User: The target is a PEGA domain-containing protein from Idiomarina, possibly just one domain of it: MKKALLLAASLSLLTTACAYQPHQETQVVDDRPQVSFVWQHDSVDADQAEVYVDGQRFGTVSEFAYPDNAVPVLIGEHVIEVRHGDTVLYSKRDYFGESISYKLEVTND

The starting binder is an antibody Fv: VH: EVQLQQSGAELVRPGSSVKISCKGSGYRFTDYAMNWVKQRPGQGLEWIGQILPLIGIANYNGKFKGKATLTADKSSSTAYMQLSSLTSEDSAVYFCASELLFSFGELDFWGQGTSVTVSS VL: DIVLTQSPASLTVSLGQRATISCRASESVTYADYTIMHWYQQKPGQPPKLLIYRASNLQSGIPARFSGSGSRTDFTLTINPVEADDVATYYCQQQHYGTITFGGGTKLEIK

Predicted structure:
């Protein structure tokens, strides 16, 4: 089900204190879970660490760094990996719920 | 009904470029990756790469890096593949194939194929 | 990249008999709990059609005489019984960290 966002009329400064009515404009809101990364790894640059969701490459960690950007995923269980070449720097299998933003911390451990 | 409609056959000269399209309908375009597959006459299937329209990221077979460029337009539900510096080795049928994200490479829906002929 | 080697390259069978097509991967095609091996049928002049996904799952609309089995590196597509409509080339396919490869294909003919 798509979510509707009611937009307030932005022309209120031009319309002289008339009663506000919400627009009937419906805006589709993306309810996909959002995943962002906090990069705390000392020896690998975020530009060189690659994000995989269920084995599919989505880009580098720097492209999805908290709070600037996020990778949207589908609702459900996913395996999130961060890799540098053949080395797995982070791996977690978890359920990702509707309209929730997730902040994943990648450390040296 | 899911449909992938590819652009028509191309007859092109060596050294030129060609851009072919694949329009998807009957599904939410951003839930899928669009894959491209090459098949030379009488030969097998060769994966070129994929575009993830949701985030605008393309992944390539290393053999086709520099040869193929994959893009997508979410607003028109259309994926594109540009082939550059064409030679006779690029003469083939090119298929687009949709893969539901997170389905581990299952190519469920295929376009009808676009024939590219490179002729001097 | 994972190399998929299909055998035989071609086979001829009689109607009503069993056809067995093998696909061997150069590395395990397992990701987490999933076996990432798919099978396609391609008839001349047509795009490929998905038959079997993740080794052994029959795609909707595909006859039950098609079946798949195998794990890790060794996989088999079985057609039993073979019918006239099965004349085609069959391909195995895997995906490993975003990279897809196909087997070389197996051409099935009816005697």
């Amino acid at each position: 089900m798509k979510k509707a966002l009611l937009l307030a009329a932005s022309l209120s400064l031009l319309t002289t204190a008339c009663a506000y009515q919400p627009h009937q404009e419906t805006q589709v809101v993306d309810d996909r879970p959002q995943v962002s990364f906090v990069w705390q790894h000392d020896s690998v640059d975020a530009d060189q660490a690659e994000v995989y969701v269920d084995g599919q490459r989505f880009g580098t960690v720097s492209e999805f760094a908290y709070p600037d950007n996020a990778v949207p995923v589908l609702i459900g269980e996913h395996v999130i990996e961060v890799r540098h070449g053949d080395t797995v720097l982070y791996s977690k299998r978890d359920y990702f719920g509707e309209s929730i933003s997730y902040k994943l911390e990648v450390t040296n451990d | 009904e899911v449909q992938l409609q590819q652009s028509g056959a191309e007859l092109v000269r060596p050294g030129s470029s060609v851009k072919i399209s694949c329009k998807g309908s009957g599904y939410r375009f951003t839930d899928y990756a669009m894959n491209w597959v090459k098949q030379r006459p009488g030969q097998g299937l060769e994966w070129i790469g994929q575009i993830l329209p949701l985030i605008g990221i393309a992944n390539y077979n290393g053999k086709f890096k520099g040869k193929a460029t994959l893009t997508a337009d979410k607003s028109s539900s259309t994926a594109y593949m540009q082939l550059s510096s064409l030679t006779s080795e690029d003469s083939a049928v090119y298929f687009c194939a949709s893969e539901l994200l997170f389905s581990f490479g299952e190519l469920d829906f295929w376009g009808q194929g676009t024939s590219v002929t490179v002729s001097s | 990249d994972i190399v998929l080697t299909q055998s035989p390259a071609s086979l001829t069978v009689s109607l009503g008999q069993r056809a067995t097509i093998s696909c061997r991967a150069s590395e395990s095609v397992t990701y987490a709990d999933y076996t990432i091996m798919h099978w396609y049928q391609q008839k001349p002049g047509q795009p490929p059609k998905l038959l079997i996904y993740r080794a052994s799952n029959l795609q909707s609309g595909i006859p039950a005489r098609f079946s798949g089995s195998g794990s890790r590196t060794d996989f088999t597509l079985t057609i039993n019984p073979v019918e006239a409509d099965d004349v085609a080339t069959y391909y195995c396919q895997q995906q490993h960290y975003g990279t897809i490869t196909f087997g070389g294909g197996t051409k099935l003919e009816i005697k």

Where do they meet?

Expert: The antibody loops cover the target's strands and turn from Tyr52 to Phe58, along with Pro72, Leu74 and charged neighbors such as Arg32, Glu81 and Arg93. All structures and binding outcomes here are computed, not measured. Numbering is sequential along each chain, not by an antibody scheme. Binder residues are marked VH or VL, and unmarked residues are the target's.

User: VL Tyr31 in CDR-L1 lies against Asp54, Gly55, Val79 and Glu81, and hydrogen-bonds to the Gly55 backbone. What does tyrosine 31 to arginine do?

Expert: Predicted affinity falls sharply, and no reliable binding arrangement emerges. A flexible, charged chain probably cannot replace the ring's fit over this turn.

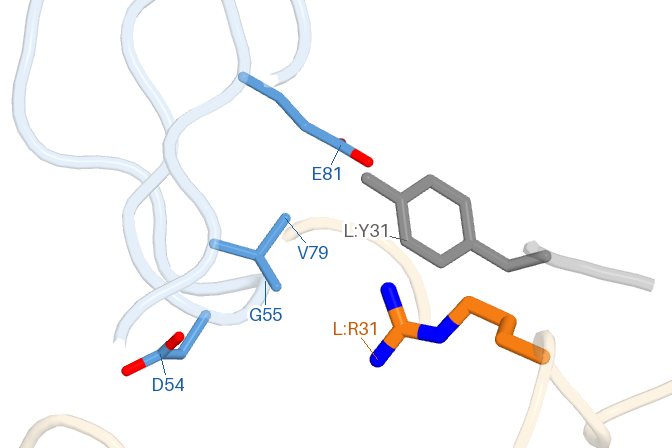
VL tyrosine 31 to arginine, with the old side chain gray, the new one orange, and target Asp54, Gly55, Val79 and Glu81 blue. In every panel, a dashed line is a polar contact in that particular model; only those that persist from model to model count as bonds in the text.

User: VH Asp31 in CDR-H1 forms a salt bridge with Arg32, while VH Asn59 in CDR-H2 touches Arg57 and hydrogen-bonds to its backbone. What about aspartate 31 to serine with asparagine 59 to glutamine?

Expert: This candidate badly underperforms in silico, and its placement is uncertain. Losing the charge pair or lengthening the amide could be responsible, but their effects cannot be separated.

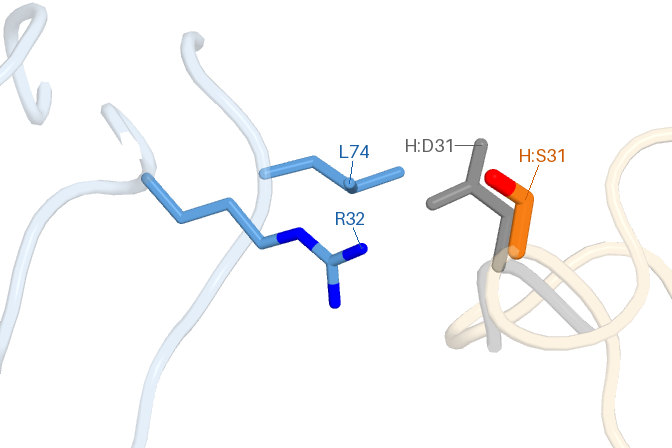
VH aspartate 31 to serine, laid onto the baseline pose beside target Arg32 and Leu74.

User: VL Asp33 in CDR-L1 makes a salt bridge to Arg93. How does aspartate 33 to asparagine fare?

Expert: Predicted binding is essentially unchanged. The neutral amide only grazes Arg93, and VH Leu100 gains contact with Met1. The salt bridge seems dispensable.

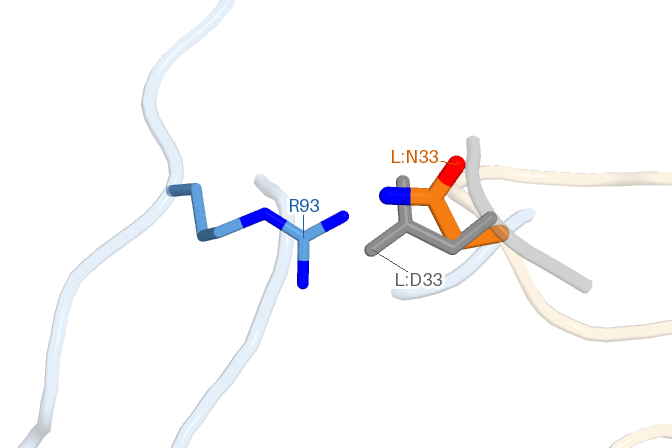
VL aspartate 33 to asparagine beside target Arg93.

User: Suppose VL tyrosine 31 to arginine, over the Gly55 turn, comes with VL tyrosine 34 to glycine, where the ring just brushes Arg93?

Expert: The calculation strongly disfavors the pair and gives no dependable pose. The arginine does that alone, so little can be learned about the glycine.

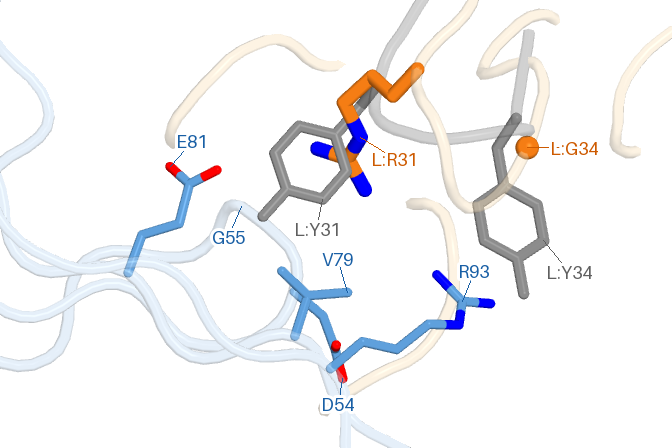
VL tyrosine 31 to arginine and tyrosine 34 to glycine near target Asp54, Gly55, Val79, Glu81 and Arg93.

User: VH Ile57 in CDR-H2 lightly touches Arg57, Phe58 and Glu63. What if isoleucine 57 to tyrosine accompanies VL tyrosine 31 to arginine?

Expert: Predicted binding is greatly reduced, with no convincing complex. The added tyrosine apparently cannot make up for losing VL Tyr31.

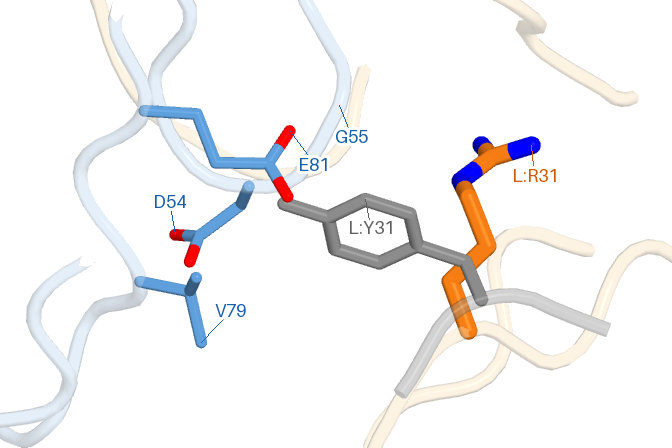
VL tyrosine 31 to arginine among target Asp54, Gly55, Val79 and Glu81.

User: VH Leu54 in CDR-H2 rests on Arg32 and Pro72. What happens with leucine 54 to methionine?

Expert: Predicted affinity holds about level, so the change is not kept. Methionine retains only Pro72, VH Ile55 trades Pro72 for Phe64, and VH Thr30 loses its hydrogen bond to Arg32. This edge seems to tolerate rearrangement.

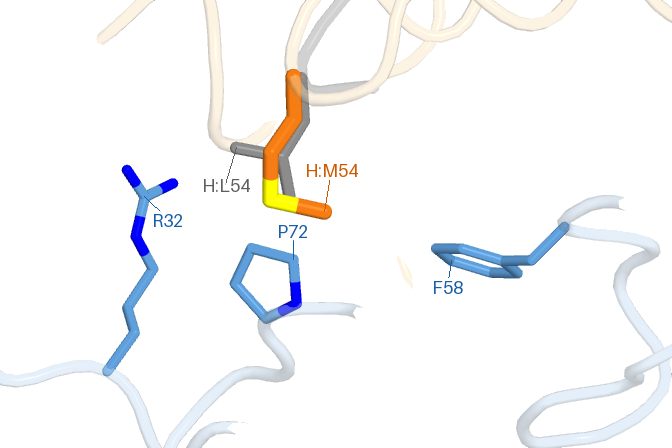
VH leucine 54 to methionine with target Arg32, Phe58 and Pro72.

User: And VH leucine 54 to phenylalanine, at that same Arg32 and Pro72 contact?

Expert: The calculation has no clear preference. The ring reaches Phe58 and Pro72, perhaps offsetting the contacts lost between VH Thr30 and Arg32, VH Ile55 and Pro72, and VH Phe102 and Asp54.

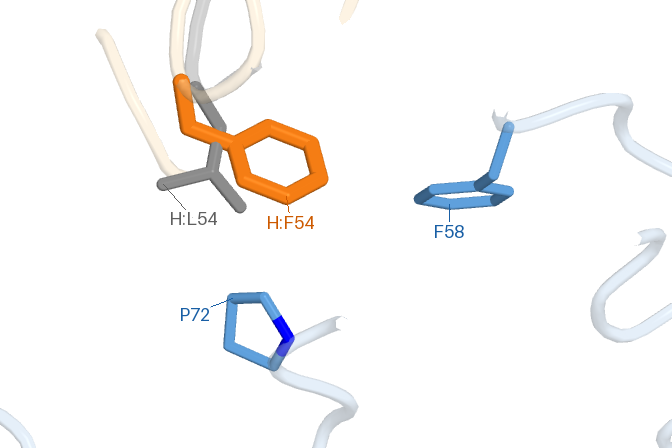
VH leucine 54 to phenylalanine near target Phe58 and Pro72, with the old binder laid onto the new pose.

User: VL Tyr97 in CDR-L3 leans on Tyr52 and Arg83, and hydrogen-bonds to Glu81 and Arg83. What about tyrosine 97 to arginine, plus VH leucine 54 to proline?

Expert: This candidate roughly matches the baseline in silico. The arginine keeps Tyr52 and forms a salt bridge with Asp86, which may balance repulsion from Arg83. Proline scarcely reaches Arg32 and Pro72, VH Thr30 loses its Arg32 bond, and VH Asp108 pairs with Lys2.

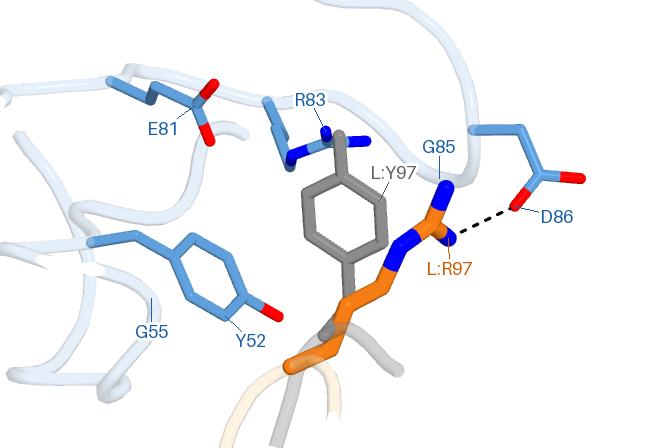
VL tyrosine 97 to arginine with target Tyr52, Glu81, Arg83 and Asp86.

User: VH Phe102 in CDR-H3 nestles among Val53, Asp54, Phe58, Val73, Leu74 and His78. What does phenylalanine 102 to leucine do?

Expert: It is expected neither to help nor to hurt much. Leucine keeps Val53, Phe58, Leu74 and His78, and its backbone hydrogen-bonds to Gln56. A smaller hydrophobic group appears sufficient.

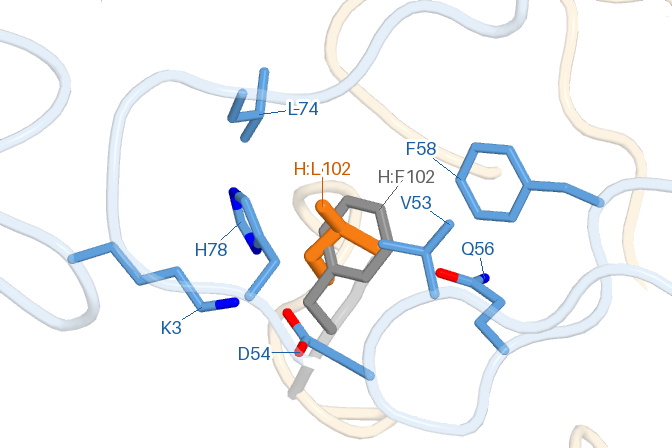
VH phenylalanine 102 to leucine with target Val53, Gln56, Phe58, Leu74 and His78.

User: VH Leu52 in CDR-H2 sits against Phe58. How about leucine 52 to threonine?

Expert: Predicted affinity falls. Threonine hardly touches Gln56 and Phe58, and VH Phe102 loses contact with Asp54. The shorter, more polar side chain probably covers the target's ring poorly.

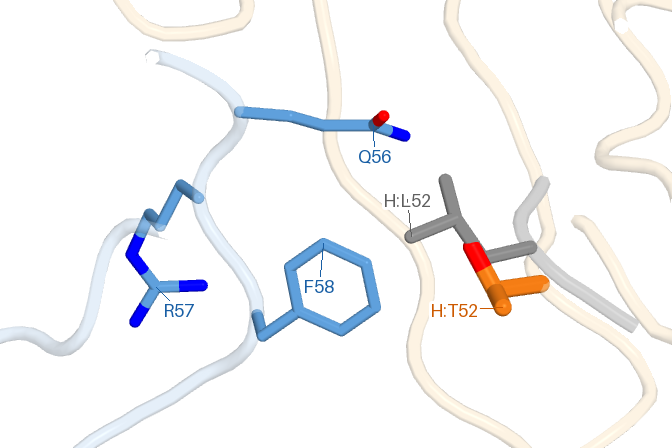
VH leucine 52 to threonine beside target Gln56, Arg57 and Phe58.

User: VL Gln95 in CDR-L3 only skims Gly55. What comes of glutamine 95 to phenylalanine?

Expert: It outperforms the starting design in silico and becomes the baseline. The ring settles against Gly55 and Gln56. Glycine leaves its backbone exposed, which likely suits a flat aromatic face.

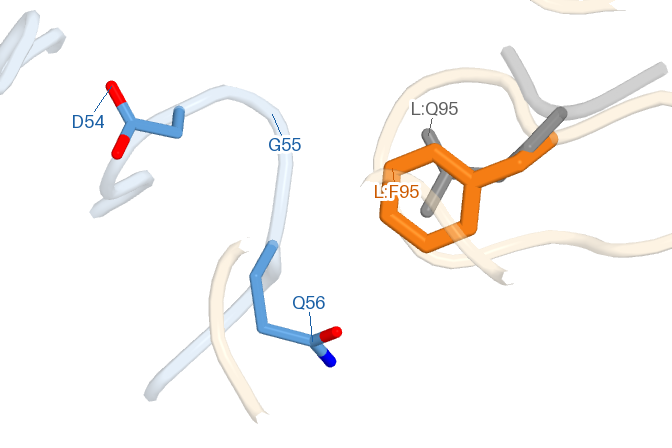
VL glutamine 95 to phenylalanine beside target Asp54, Gly55 and Gln56.

User: VL Phe95 now covers Gly55 and Gln56, while VL Tyr97 contacts Tyr52, Gly55, Glu81 and Arg83. What about phenylalanine 95 to histidine with tyrosine 97 to glutamate?

Expert: Predicted binding is much reduced, with no trustworthy pose. Histidine is more polar, and glutamate removes a ring while bringing negative charge toward Glu81. Either change could contribute.

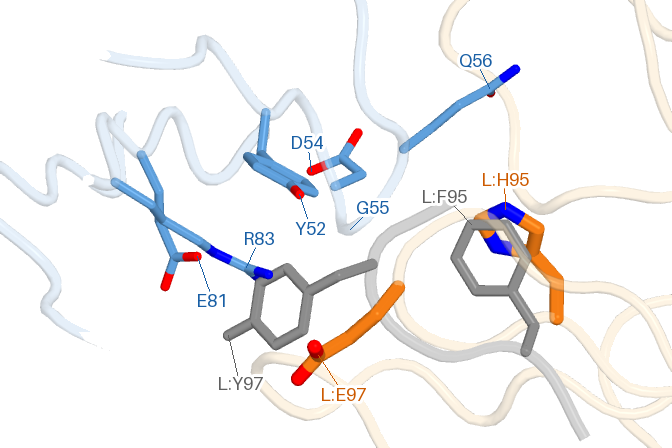
VL phenylalanine 95 to histidine and tyrosine 97 to glutamate with target Tyr52, Gly55, Gln56, Glu81 and Arg83.

User: VH Leu54 still lies on Arg32 and Pro72. What does leucine 54 to aspartate do?

Expert: Predicted affinity rises, and the change joins VL Phe95 in the baseline. The aspartate forms a salt bridge with Arg32, replacing the one from VH Asp31, and VH Arg28 no longer sits close to Arg32. Better charge matching is a plausible reason.

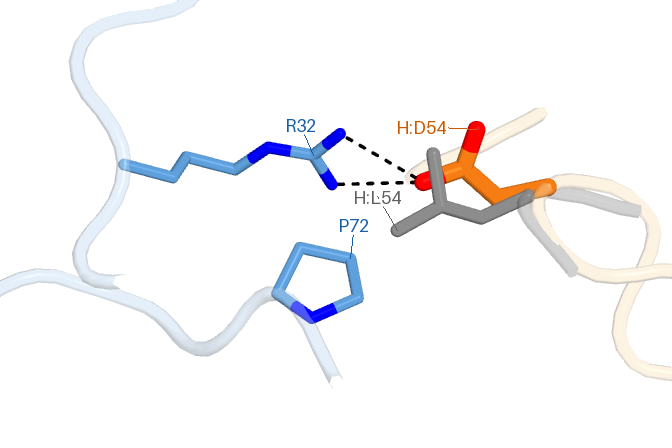
VH leucine 54 to aspartate near target Arg32 and Pro72.

User: Here VH Phe102 contacts Val53, Phe58, Val73, Leu74 and His78. What about phenylalanine 102 to serine?

Expert: That is expected to hurt severely, and the complex cannot be modelled with confidence. In this baseline, serine probably leaves too much hydrophobic surface uncovered.

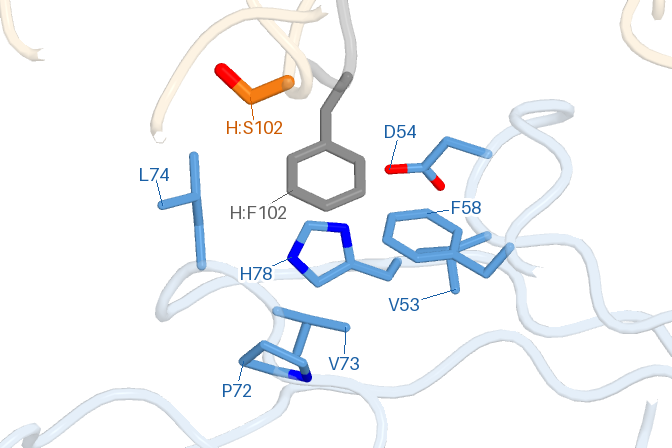
VH phenylalanine 102 to serine, laid onto the baseline pose near target Val53, Phe58, Leu74 and His78.

User: What if VH phenylalanine 102 to serine, in that patch, comes with VH aspartate 54 to methionine, at the Arg32 salt bridge?

Expert: The calculation favors the pair, and both changes enter the baseline. VH Ser102 hydrogen-bonds to the target's Asp54 and His78, while VH Met54 spans Arg32, Phe58 and Pro72. VH Arg28 pairs with the target's Asp31 but again approaches Arg32, the VH Thr30 backbone bonds to Arg32, and VH Asn59 loses its packing against Arg57.

Serine alone is strongly disfavored, so its effect depends on VH position 54. Methionine may supply the cover on Phe58 that serine gives up.

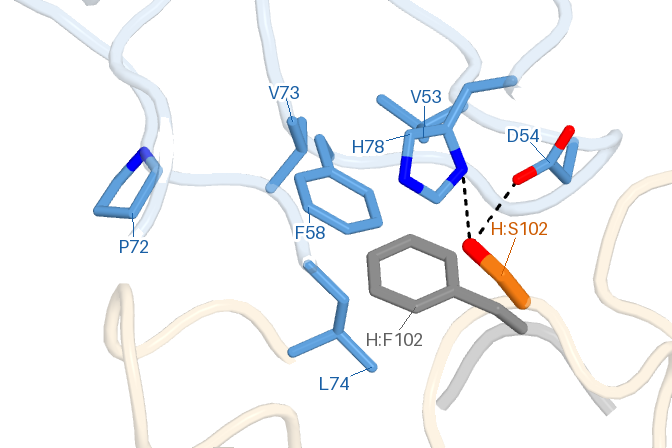
VH phenylalanine 102 to serine with target Asp54, Phe58, Pro72 and His78.

User: In this baseline, VH Leu52 presses against both Gln56 and Phe58. What does leucine 52 to glycine do?

Expert: Predicted affinity falls steeply, and the antibody finds no well-defined position on the target. Glycine removes the side chain altogether and may also loosen the loop. Together with the threonine result, this suggests that Phe58 needs hydrophobic bulk here.

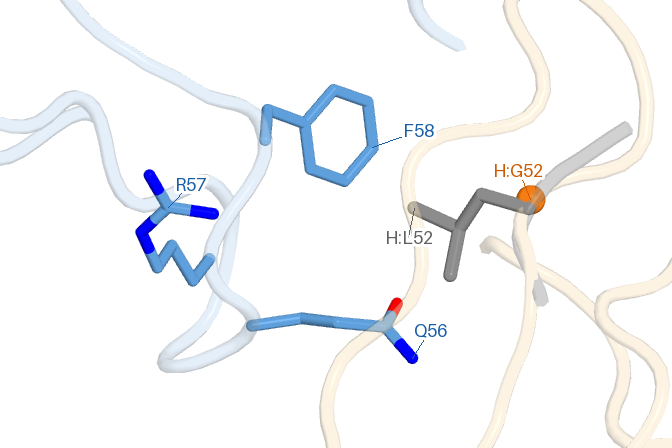
VH leucine 52 to glycine, laid onto the baseline pose beside target Gln56, Arg57 and Phe58.

User: VH Leu101 in CDR-H3 now touches Phe58 and Leu74, and VL Phe95 covers Gly55 and Gln56. How does leucine 101 to phenylalanine fare with phenylalanine 95 to glutamine?

Expert: It underperforms in silico. The pose shifts, VH Phe101 finds no lasting contact, and VL Gln95 keeps only Gly55. Some contacts form elsewhere, but VH Gln50 loses Gln56, VH Met54 loses Phe58, and VH Leu100 loses Leu74. Extra bulk in VH, the lost ring in VL, or both may be responsible.

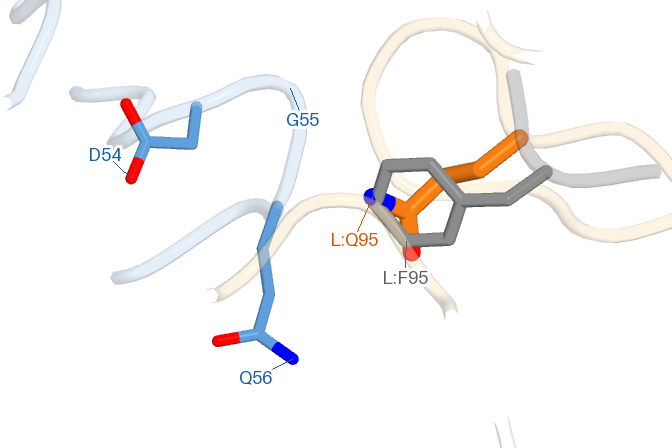
VL phenylalanine 95 to glutamine beside target Asp54, Gly55 and Gln56.

User: VL Tyr34 in CDR-L1 makes only glancing contact with Arg93. What about tyrosine 34 to threonine?

Expert: Predicted binding is about the same, and the baseline stands. Threonine has no consistent contact with the target, while the VL Ala32 backbone gains a hydrogen bond to Arg93. The ring probably contributes little at this rim.

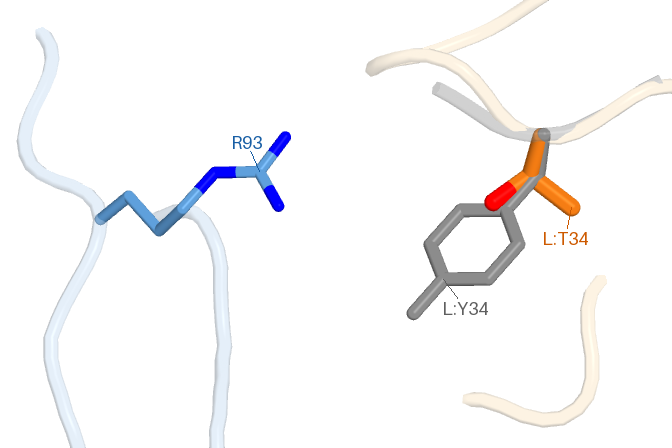
VL tyrosine 34 to threonine near target Arg93.

User: Which design comes out best overall?

Expert: The one with VH leucine 54 to methionine, VH phenylalanine 102 to serine and VL glutamine 95 to phenylalanine. It far outperforms the starting design in silico, and its interface is predicted with confidence. Its sequence is: VH: EVQLQQSGAELVRPGSSVKISCKGSGYRFTDYAMNWVKQRPGQGLEWIGQILPMIGIANYNGKFKGKATLTADKSSSTAYMQLSSLTSEDSAVYFCASELLSSFGELDFWGQGTSVTVSS VL: DIVLTQSPASLTVSLGQRATISCRASESVTYADYTIMHWYQQKPGQPPKLLIYRASNLQSGIPARFSGSGSRTDFTLTINPVEADDVATYYCQQFHYGTITFGGGTKLEIK

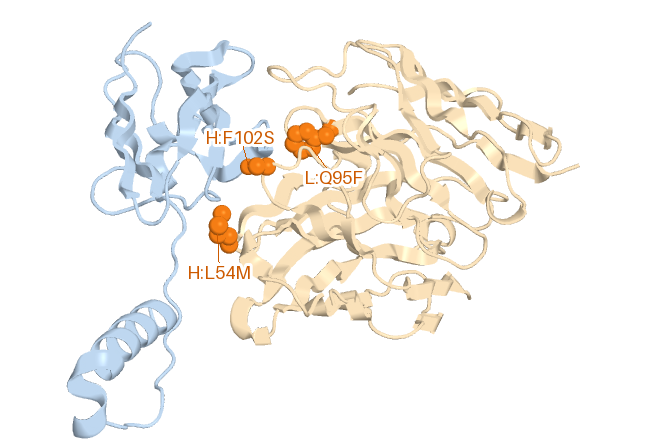
The whole final complex, with the target pale blue, the binder pale orange, and side chains that differ from the start as orange spheres.

User: What does this target want from a binder?

Expert: The predictions favor aromatic rings around the Gly55 turn: tyrosine at VL 31, phenylalanine at VL 95 and tyrosine at VL 97, although arginine at VL 97 is tolerated in one pairing. They also favor hydrophobic cover on Phe58, especially from leucine at VH 52.

VH 54 and VH 102 are best chosen together. With phenylalanine at VH 102, aspartate at VH 54 is favored and pairs with Arg32. Serine at VH 102 is favored alongside methionine at VH 54, but strongly disfavored alongside aspartate. VL 33 and VL 34, near Arg93, appear more forgiving.

The calculation argues against arginine at VL 31 and small residues at VH 52. It also disfavors three pairs whose members are not tested separately: VH Ser31 with VH Gln59, VL His95 with VL Glu97, and VH Phe101 with VL Gln95.